The binder covered a patch of β-strands on a DUF4783 domain-containing protein from Puia dinghuensis. Valine and phenylalanine side chains lay there among lysine, arginine and acidic residues, so the surface offered both hydrophobic contact and charge pairing. The binder was an antibody Fv, made of VH and VL. All structures and outcomes here were predicted by computation, and none was measured in an assay.

Target sequence: MVVLTVSFVLVSLRPPLYTVDEITNAIRVGNATELSRYLDSRVDISLPEKTDTYSKIQAEMIIRDFFATNGVQNFLIKHRSSNGGGTEFCVGVLQTRNGDYRTTLFVKQKGDRQLLQELRFQTQ

Starting design: VH: QVQLQQPGAELVKPGASVKMSCKASGYTFTNRIMTWVKQRPGQGLEWIGDILFKYDFPNYNEKFKSKATLTVDTSSSTAYMQLRSLTSEDSAVYYCARSNTGFFPDYMFNDYWGQGTSVTVSS VL: DIVLTQSPVSLAVSLGQRATISCRASESLYFVGIDLLYWYQQKPGQAPKLLIYRADILASGIPARFSGSGSRTDFTLTIHPVEADDVATYYCQQQNLLTQTFGGGTKLEIK

The predicted pose of the binder on its target:
Amino acid sequence: MVVLTVSFVLVSLRPPLYTVDEITNAIRVGNATELSRYLDSRVDISLPEKTDTYSKIQAEMIIRDFFATNGVQNFLIKHRSSNGGGTEFCVGVLQTRNGDYRTTLFVKQKGDRQLLQELRFQTQ
Amino acid sequence: QVQLQQPGAELVKPGASVKMSCKASGYTFTNRIMTWVKQRPGQGLEWIGDILFKYDFPNYNEKFKSKATLTVDTSSSTAYMQLRSLTSEDSAVYYCARSNTGFFPDYMFNDYWGQGTSVTVSS
Amino acid sequence: DIVLTQSPVSLAVSLGQRATISCRASESLYFVGIDLLYWYQQKPGQAPKLLIYRADILASGIPARFSGSGSRTDFTLTIHPVEADDVATYYCQQQNLLTQTFGGGTKLEIK
Repeated sequence: MVVLTVSFVLVSLRPPLYTVDEITNAIRVGNATELSRYLDSRVDISLPEKTDTYSKIQAEMIIRDFFATNGVQNFLIKHRSSNGGGTEFCVGVLQTRNGDYRTTLFVKQKGDRQLLQELRFQTQ
Repeated sequence: QVQLQQPGAELVKPGASVKMSCKASGYTFTNRIMTWVKQRPGQGLEWIGDILFKYDFPNYNEKFKSKATLTVDTSSSTAYMQLRSLTSEDSAVYYCARSNTGFFPDYMFNDYWGQGTSVTVSS
Repeated sequence: DIVLTQSPVSLAVSLGQRATISCRASESLYFVGIDLLYWYQQKPGQAPKLLIYRADILASGIPARFSGSGSRTDFTLTIHPVEADDVATYYCQQQNLLTQTFGGGTKLEIK
């Protein structure tokens, strides 16, 4: 049955995105609401002048303001890696109308999900 | 005040493993990175890898990925490097060095160094 | 992988004179406002010691006769005036996000 070989290729679905992929996609388009879906209940946020631990709701508000103030244009992933125990790391460049930011993020396995633990946007 | 204490020497046989320590004092260790560097006699410096204490997150030079294992014990402020399947090419001084920062990557530089552990692999 | 090429491999300089050590990177080391280039001094039998960070900033406790300059791919360490205590090997180092590489070293001797 020659027809069967084509059928099983079509059943091969696109792999699901990892949490880091979802986070970086939200950052790339400046979508703080989508990003907030992946925030832990407490998350470390670091901006050029301020570093603190915030609730999920506070962090979303801070990130939304930062994205809007700067005018997010793109996000370029420079490196990503995993420690094999559910912690993942990504570093990249956030491109905005106000210039570029070094961006670092960590996610950690929490139960059945990975959640963002730390998000940093820094200049120089 | 910042100190990184390493054992002075290790004599080991080919094929064995060695685990060496780097005990940190004089700073808040949970927010820093520890770097490991190899130097063979009469040769230059070669980066092995580093480890972020906060997340127990190692990052390796691909050349050393199958040779070295980096770990931390945050309760004792100690970083460890294990070298396995030792050969004469592993005879070197191994340094630990503290970074100025606890986050990757951008201004990471090695501001304090241990005195080094001299590993001699002989049959 | 970024390659750092130091020149010269060795040099001999008279006391009081200027020593100039070059480090050339195979790719730009500039990342969001910072050149990720560092200089270390290693005296015989000792661990390396940080001299210069981010290409041109003098580390704490380092004498002002050491200076760094350059940007992107071309960097220079200058020692002026050279003193007897400066006999050592000097290394440049880059830190590119997650990787570090060292130059091959430059040995400074007194003429």

Residues are numbered sequentially along each chain, not by an antibody scheme. At the start, CDR-H2 lay against target Phe89 and Phe106 and paired with Asp44 and Glu118. CDR-H3 and CDR-L1 converged on target Arg102, and CDR-L3 reached Lys78 and His79. Each design was built from the best one so far, called the reference, and compared with it.

VH N31S ranked about level with the starting design, which remained the reference. Neither asparagine nor serine at this CDR-H1 position held a steady contact with the target. VH Phe57 lost touch with target Phe106, at no evident cost.

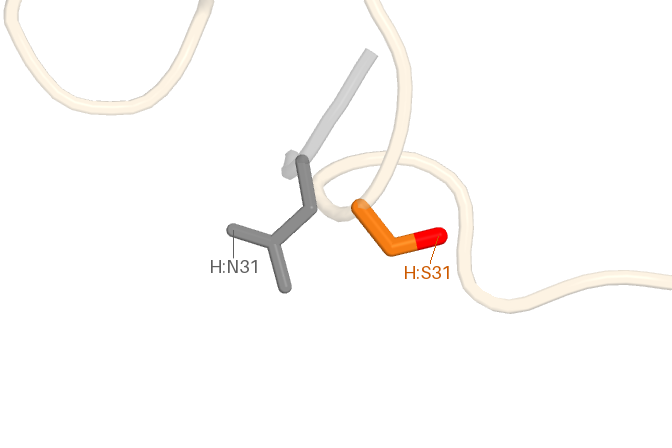
VH N31S, with no target residue near enough to draw; close-ups show the old side chain in gray, the new one in orange and target residues in blue. Each close-up shows one of several predicted models, with close polar atoms joined by dashes; the text goes by what most predictions agree on, which may be fewer bonds.

VH P105G ranked better and became the reference. The CDR-H3 proline had rested against target Val91, whereas glycine made a backbone hydrogen bond to target Arg102. VL Leu97 also lost contact with target Lys78. Proline restricts the backbone and glycine frees it, so the loop may have settled into a more comfortable shape.

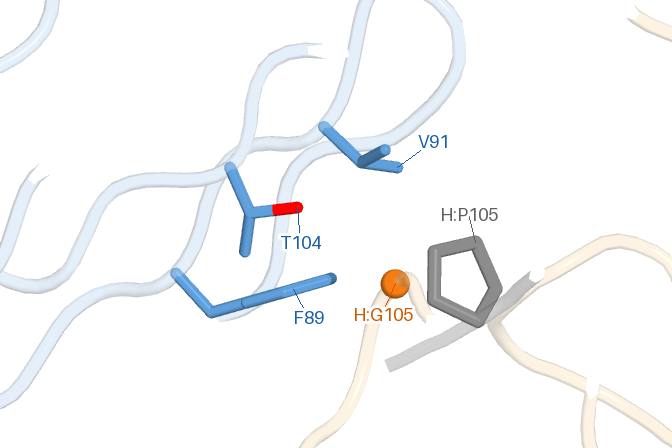
VH P105G with target Phe89, Val91 and Thr104.

VH D106P together with VL V32L ranked far worse. Asp106, in CDR-H3, had formed salt bridges with target Arg102 and Arg120, while proline merely leaned on Arg102, and the hydrogen bond from VH Gly105 disappeared. In CDR-L1, Val32 had touched target Val93 and Asp100, but leucine kept only Asp100. This design alone could not divide the blame.

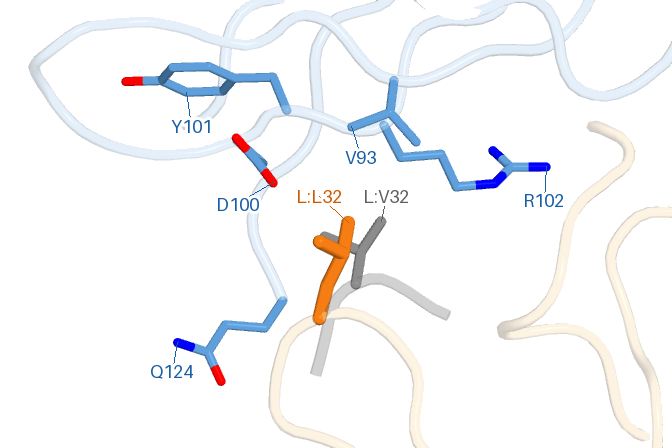
VL V32L with target Val93, Asp100, Tyr101, Arg102 and Gln124.

Pairing VH F57I with VL F31L also gave a far worse ranking, and the complex could not be modelled with confidence. Phe57, in CDR-H2, had spread over target Ser81 to Asn83, Thr87 to Phe89, and Phe106. Phe31, in CDR-L1, had met target Lys78, Val93 and Arg102. Smaller aliphatic side chains probably could not cover what the flat rings had, though neither substitution was tried alone.

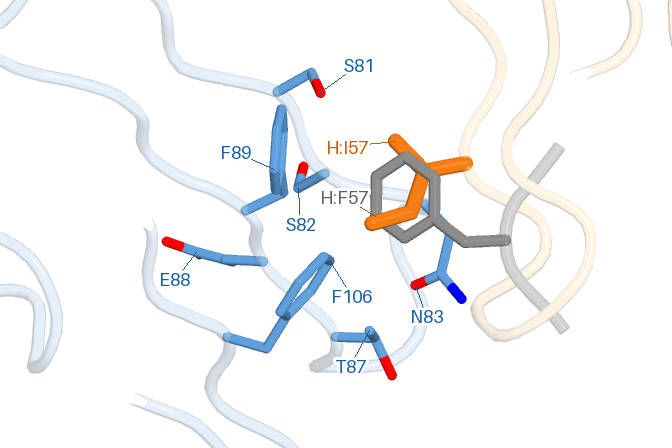
VH F57I with target Ser81, Ser82, Asn83, Thr87, Glu88, Phe89 and Phe106.

On its own, VH D106P ranked worse. Again the salt bridges to target Arg102 and Arg120 gave way to simple contact with Arg102, and VH Gly105 lost its hydrogen bond. The missing charge was a likely cause, although proline also stiffens a loop. The drop was smaller than with VL V32L included, suggesting that the leucine had carried its own cost.

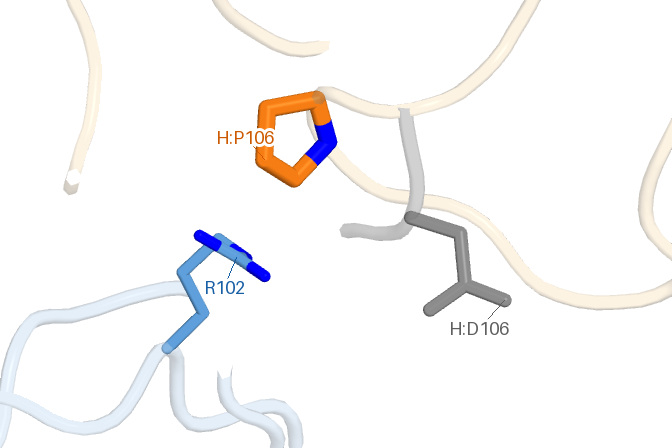
VH D106P with target Arg102, the old binder laid onto the new pose.

The design combining VH Y107E and VL L97D ranked better, and both substitutions were carried forward. Tyr107, in CDR-H3, had lain against target Arg102 and Gln124, but glutamate found no steady partner. Leu97, in CDR-L3, had touched target Val91 and Arg102, while aspartate only grazed His79. The gains appeared elsewhere: VL Val32 made a backbone hydrogen bond to target Arg102, and VL Asn96 bonded to target Lys78 through both backbone and side chain, although VH Gly105 lost its bond. Added negative charge may have suited this basic region, but neither substitution could be credited individually.

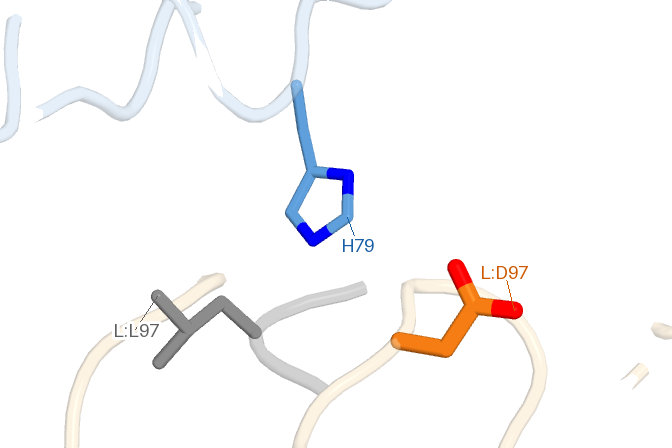
VL L97D with target His79, the old binder laid onto the new pose.

Repeated on this new reference, VH D106P ranked worse. Aspartate had held a salt bridge to target Arg102, and proline only brushed Arg102 and Gln124. The newly added acids evidently could not stand in for it.

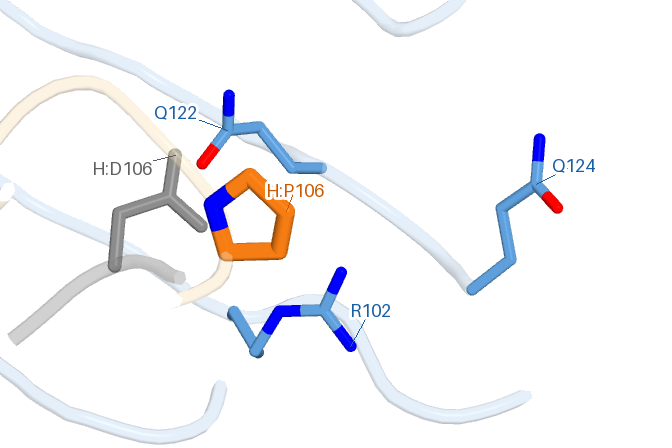
VH D106P with target Arg102, Gln122 and Gln124.

A worse ranking followed VL L98R, in CDR-L3. Arginine touched target His79 and Phe89 just as leucine had, so the contacts did not explain the drop. A positive charge may have been unwelcome on a hydrophobic spot close to target Lys78 and Arg80.

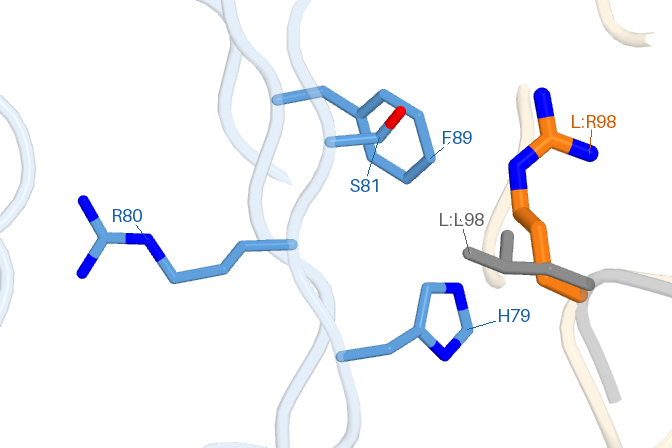
VL L98R with target His79, Arg80, Ser81 and Phe89.

VL G33L ranked worse. Both residues at this CDR-L1 position made only glancing contact with target Gln124, and VH Gly105 and VL Phe31 even gained backbone hydrogen bonds to target Arg102. The cost may have lain within the loop, since glycine can adopt backbone angles that strain leucine.

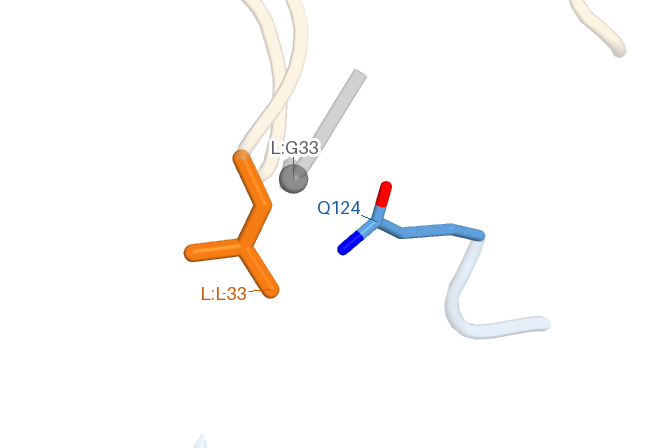
VL G33L with target Gln124.

VH F103Y left the ranking essentially unchanged and was not kept. The CDR-H3 phenylalanine had rested on target Arg120, whereas tyrosine lightly touched target Phe106. VH Phe57 regained target Phe106 and VH Phe104 made a backbone hydrogen bond to target Arg102, but the added hydroxyl brought no net advantage.

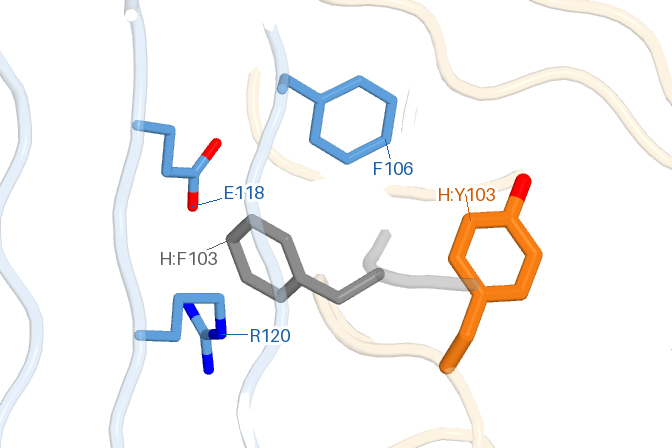
VH F103Y with target Phe106, Glu118 and Arg120.

With VL D97E, the design ranked much like the reference, which stayed in place. The longer acid gave up aspartate's faint contact with target His79. VL Leu98 lost target Phe89, while VH Gly105 recovered its bond to target Arg102. If the position contributed, its charge probably mattered more than its exact reach.

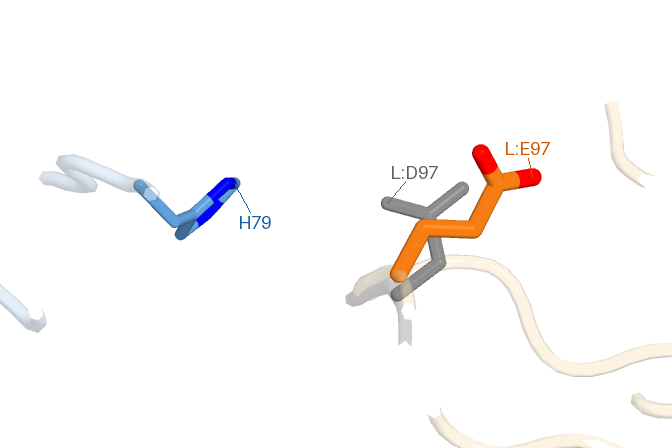
VL D97E with target His79.

VH D111A ranked better and became the reference. Neither residue, near the end of CDR-H3, had a steady target contact, but VH Phe103 now lay against target Phe106. The benefit was presumably indirect, perhaps a shift at the base of the loop that seated its tip more closely.

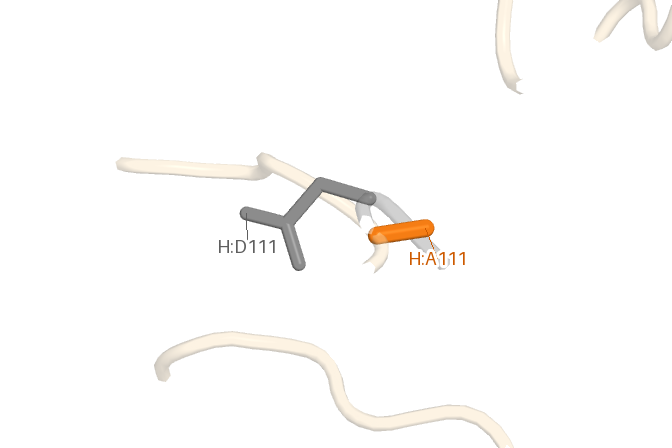
VH D111A, with no target residue near enough to draw.

VL N96R ranked far worse. The CDR-L3 asparagine had made side-chain and backbone hydrogen bonds to target Lys78, while arginine made only a backbone bond to target His79. VH Phe104 lost Lys78 as well. Replacing a neutral partner for lysine with a long, like-charged side chain plausibly disrupted this part of the interface.

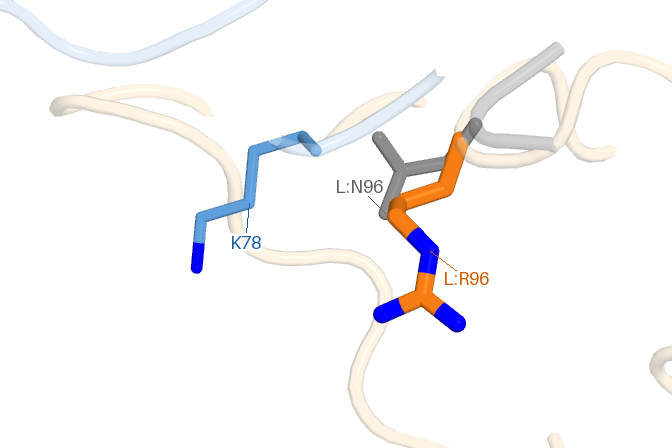
VL N96R with target Lys78.

By itself, VL V32L produced a far worse ranking. Valine had nestled against target Val93, Asp100, Tyr101 and Arg102, with a backbone hydrogen bond to Arg102. Leucine kept Val93 and Arg102 but lost the bond, and VL Ile34 lost contact with Arg102. One extra carbon and a different branch point apparently spoiled a close fit.

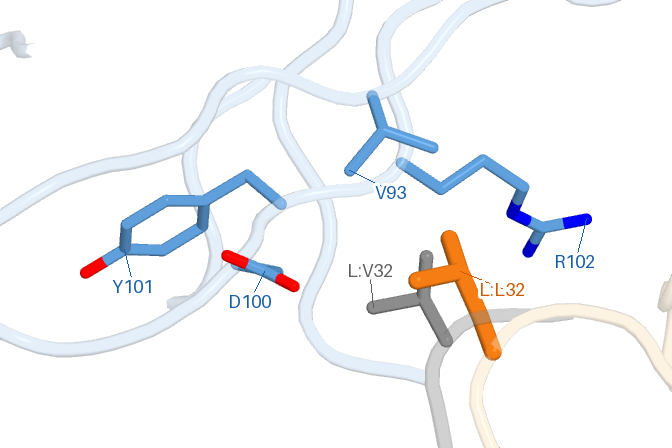
VL V32L with target Val93, Asp100, Tyr101 and Arg102.

VL V32S likewise ranked far worse. Serine retained only contact with target Arg102, without the hydrogen bond, and VH Phe57, Phe103 and Phe104 each lost some contact with the target. Since a larger hydrophobic residue and a smaller polar one both fared poorly, the site seemed to need valine's compact, β-branched shape.

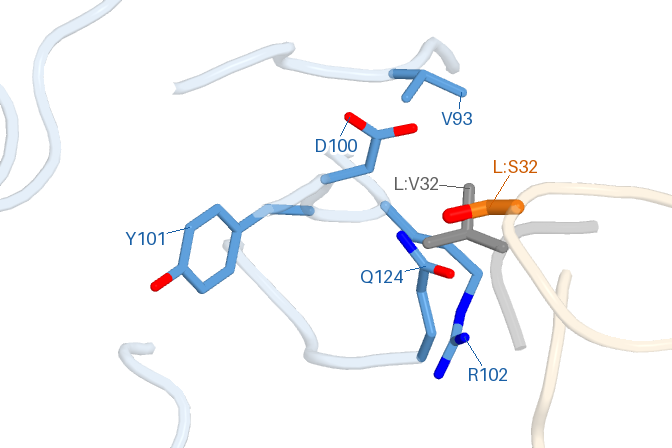
VL V32S with target Val93, Asp100, Tyr101, Arg102 and Gln124.

VH N100P with VL V32L ranked worse, leaving the reference unchanged. Neither residue at CDR-H3 position 100 steadily touched the target. Leucine reached target Gln124 but again lost Asp100, Tyr101 and the bond to Arg102. The drop was milder than for V32L alone, so the proline may have compensated in part, though the contacts did not show how.

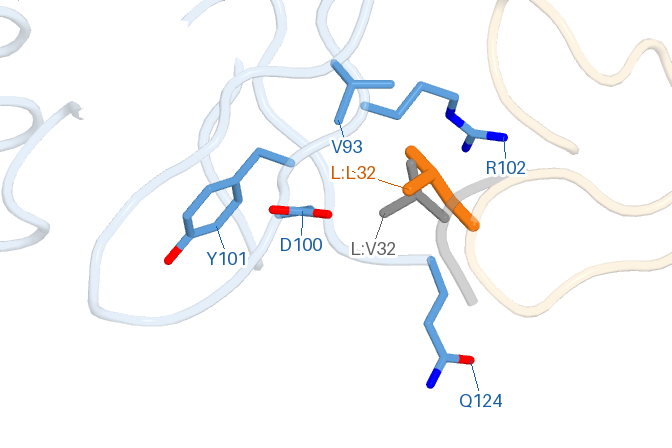
VL V32L with target Val93, Asp100, Tyr101, Arg102 and Gln124.

The best design overall carried VH P105G, Y107E and D111A with VL L97D. It ranked far better than the start, and its interface was predicted with confidence.

Final design: VH: QVQLQQPGAELVKPGASVKMSCKASGYTFTNRIMTWVKQRPGQGLEWIGDILFKYDFPNYNEKFKSKATLTVDTSSSTAYMQLRSLTSEDSAVYYCARSNTGFFGDEMFNAYWGQGTSVTVSS VL: DIVLTQSPVSLAVSLGQRATISCRASESLYFVGIDLLYWYQQKPGQAPKLLIYRADILASGIPARFSGSGSRTDFTLTIHPVEADDVATYYCQQQNDLTQTFGGGTKLEIK

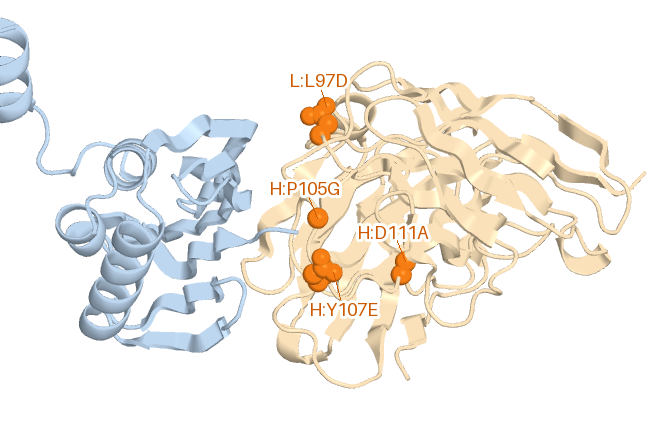
The final complex, with the target in pale blue, the binder in pale orange and side chains that differ from the start as orange spheres.

The predictions favored aromatic cover across this target's strands. VH Phe57, Phe103 and Phe104 surrounded target Phe89, VH Leu52 and Tyr55 helped cover target Phe106, and VL Phe31 spanned target Val91 to Val93. Two aliphatic positions completed the fit: valine at VL 32, beside target Val93 and Arg102, and leucine at VL 98, against target His79 and Phe89.

Around this core, the predictions favored complementary polar groups: asparagine at VL 96 for target Lys78, an acid at VL 97 near target His79, and aspartate at VH 106, which ended up paired with target Arg120. VH Lys54 bridged target Asp44 and Glu118 but was never varied. Glycine suited VH 105 and VL 33, and alanine suited VH 111. The changes to avoid, by these predictions, were arginine at VL 96 or 98, proline at VH 105 or 106, leucine or serine at VL 32, leucine at VL 33, and removing the rings at VH 57 and VL 31 together.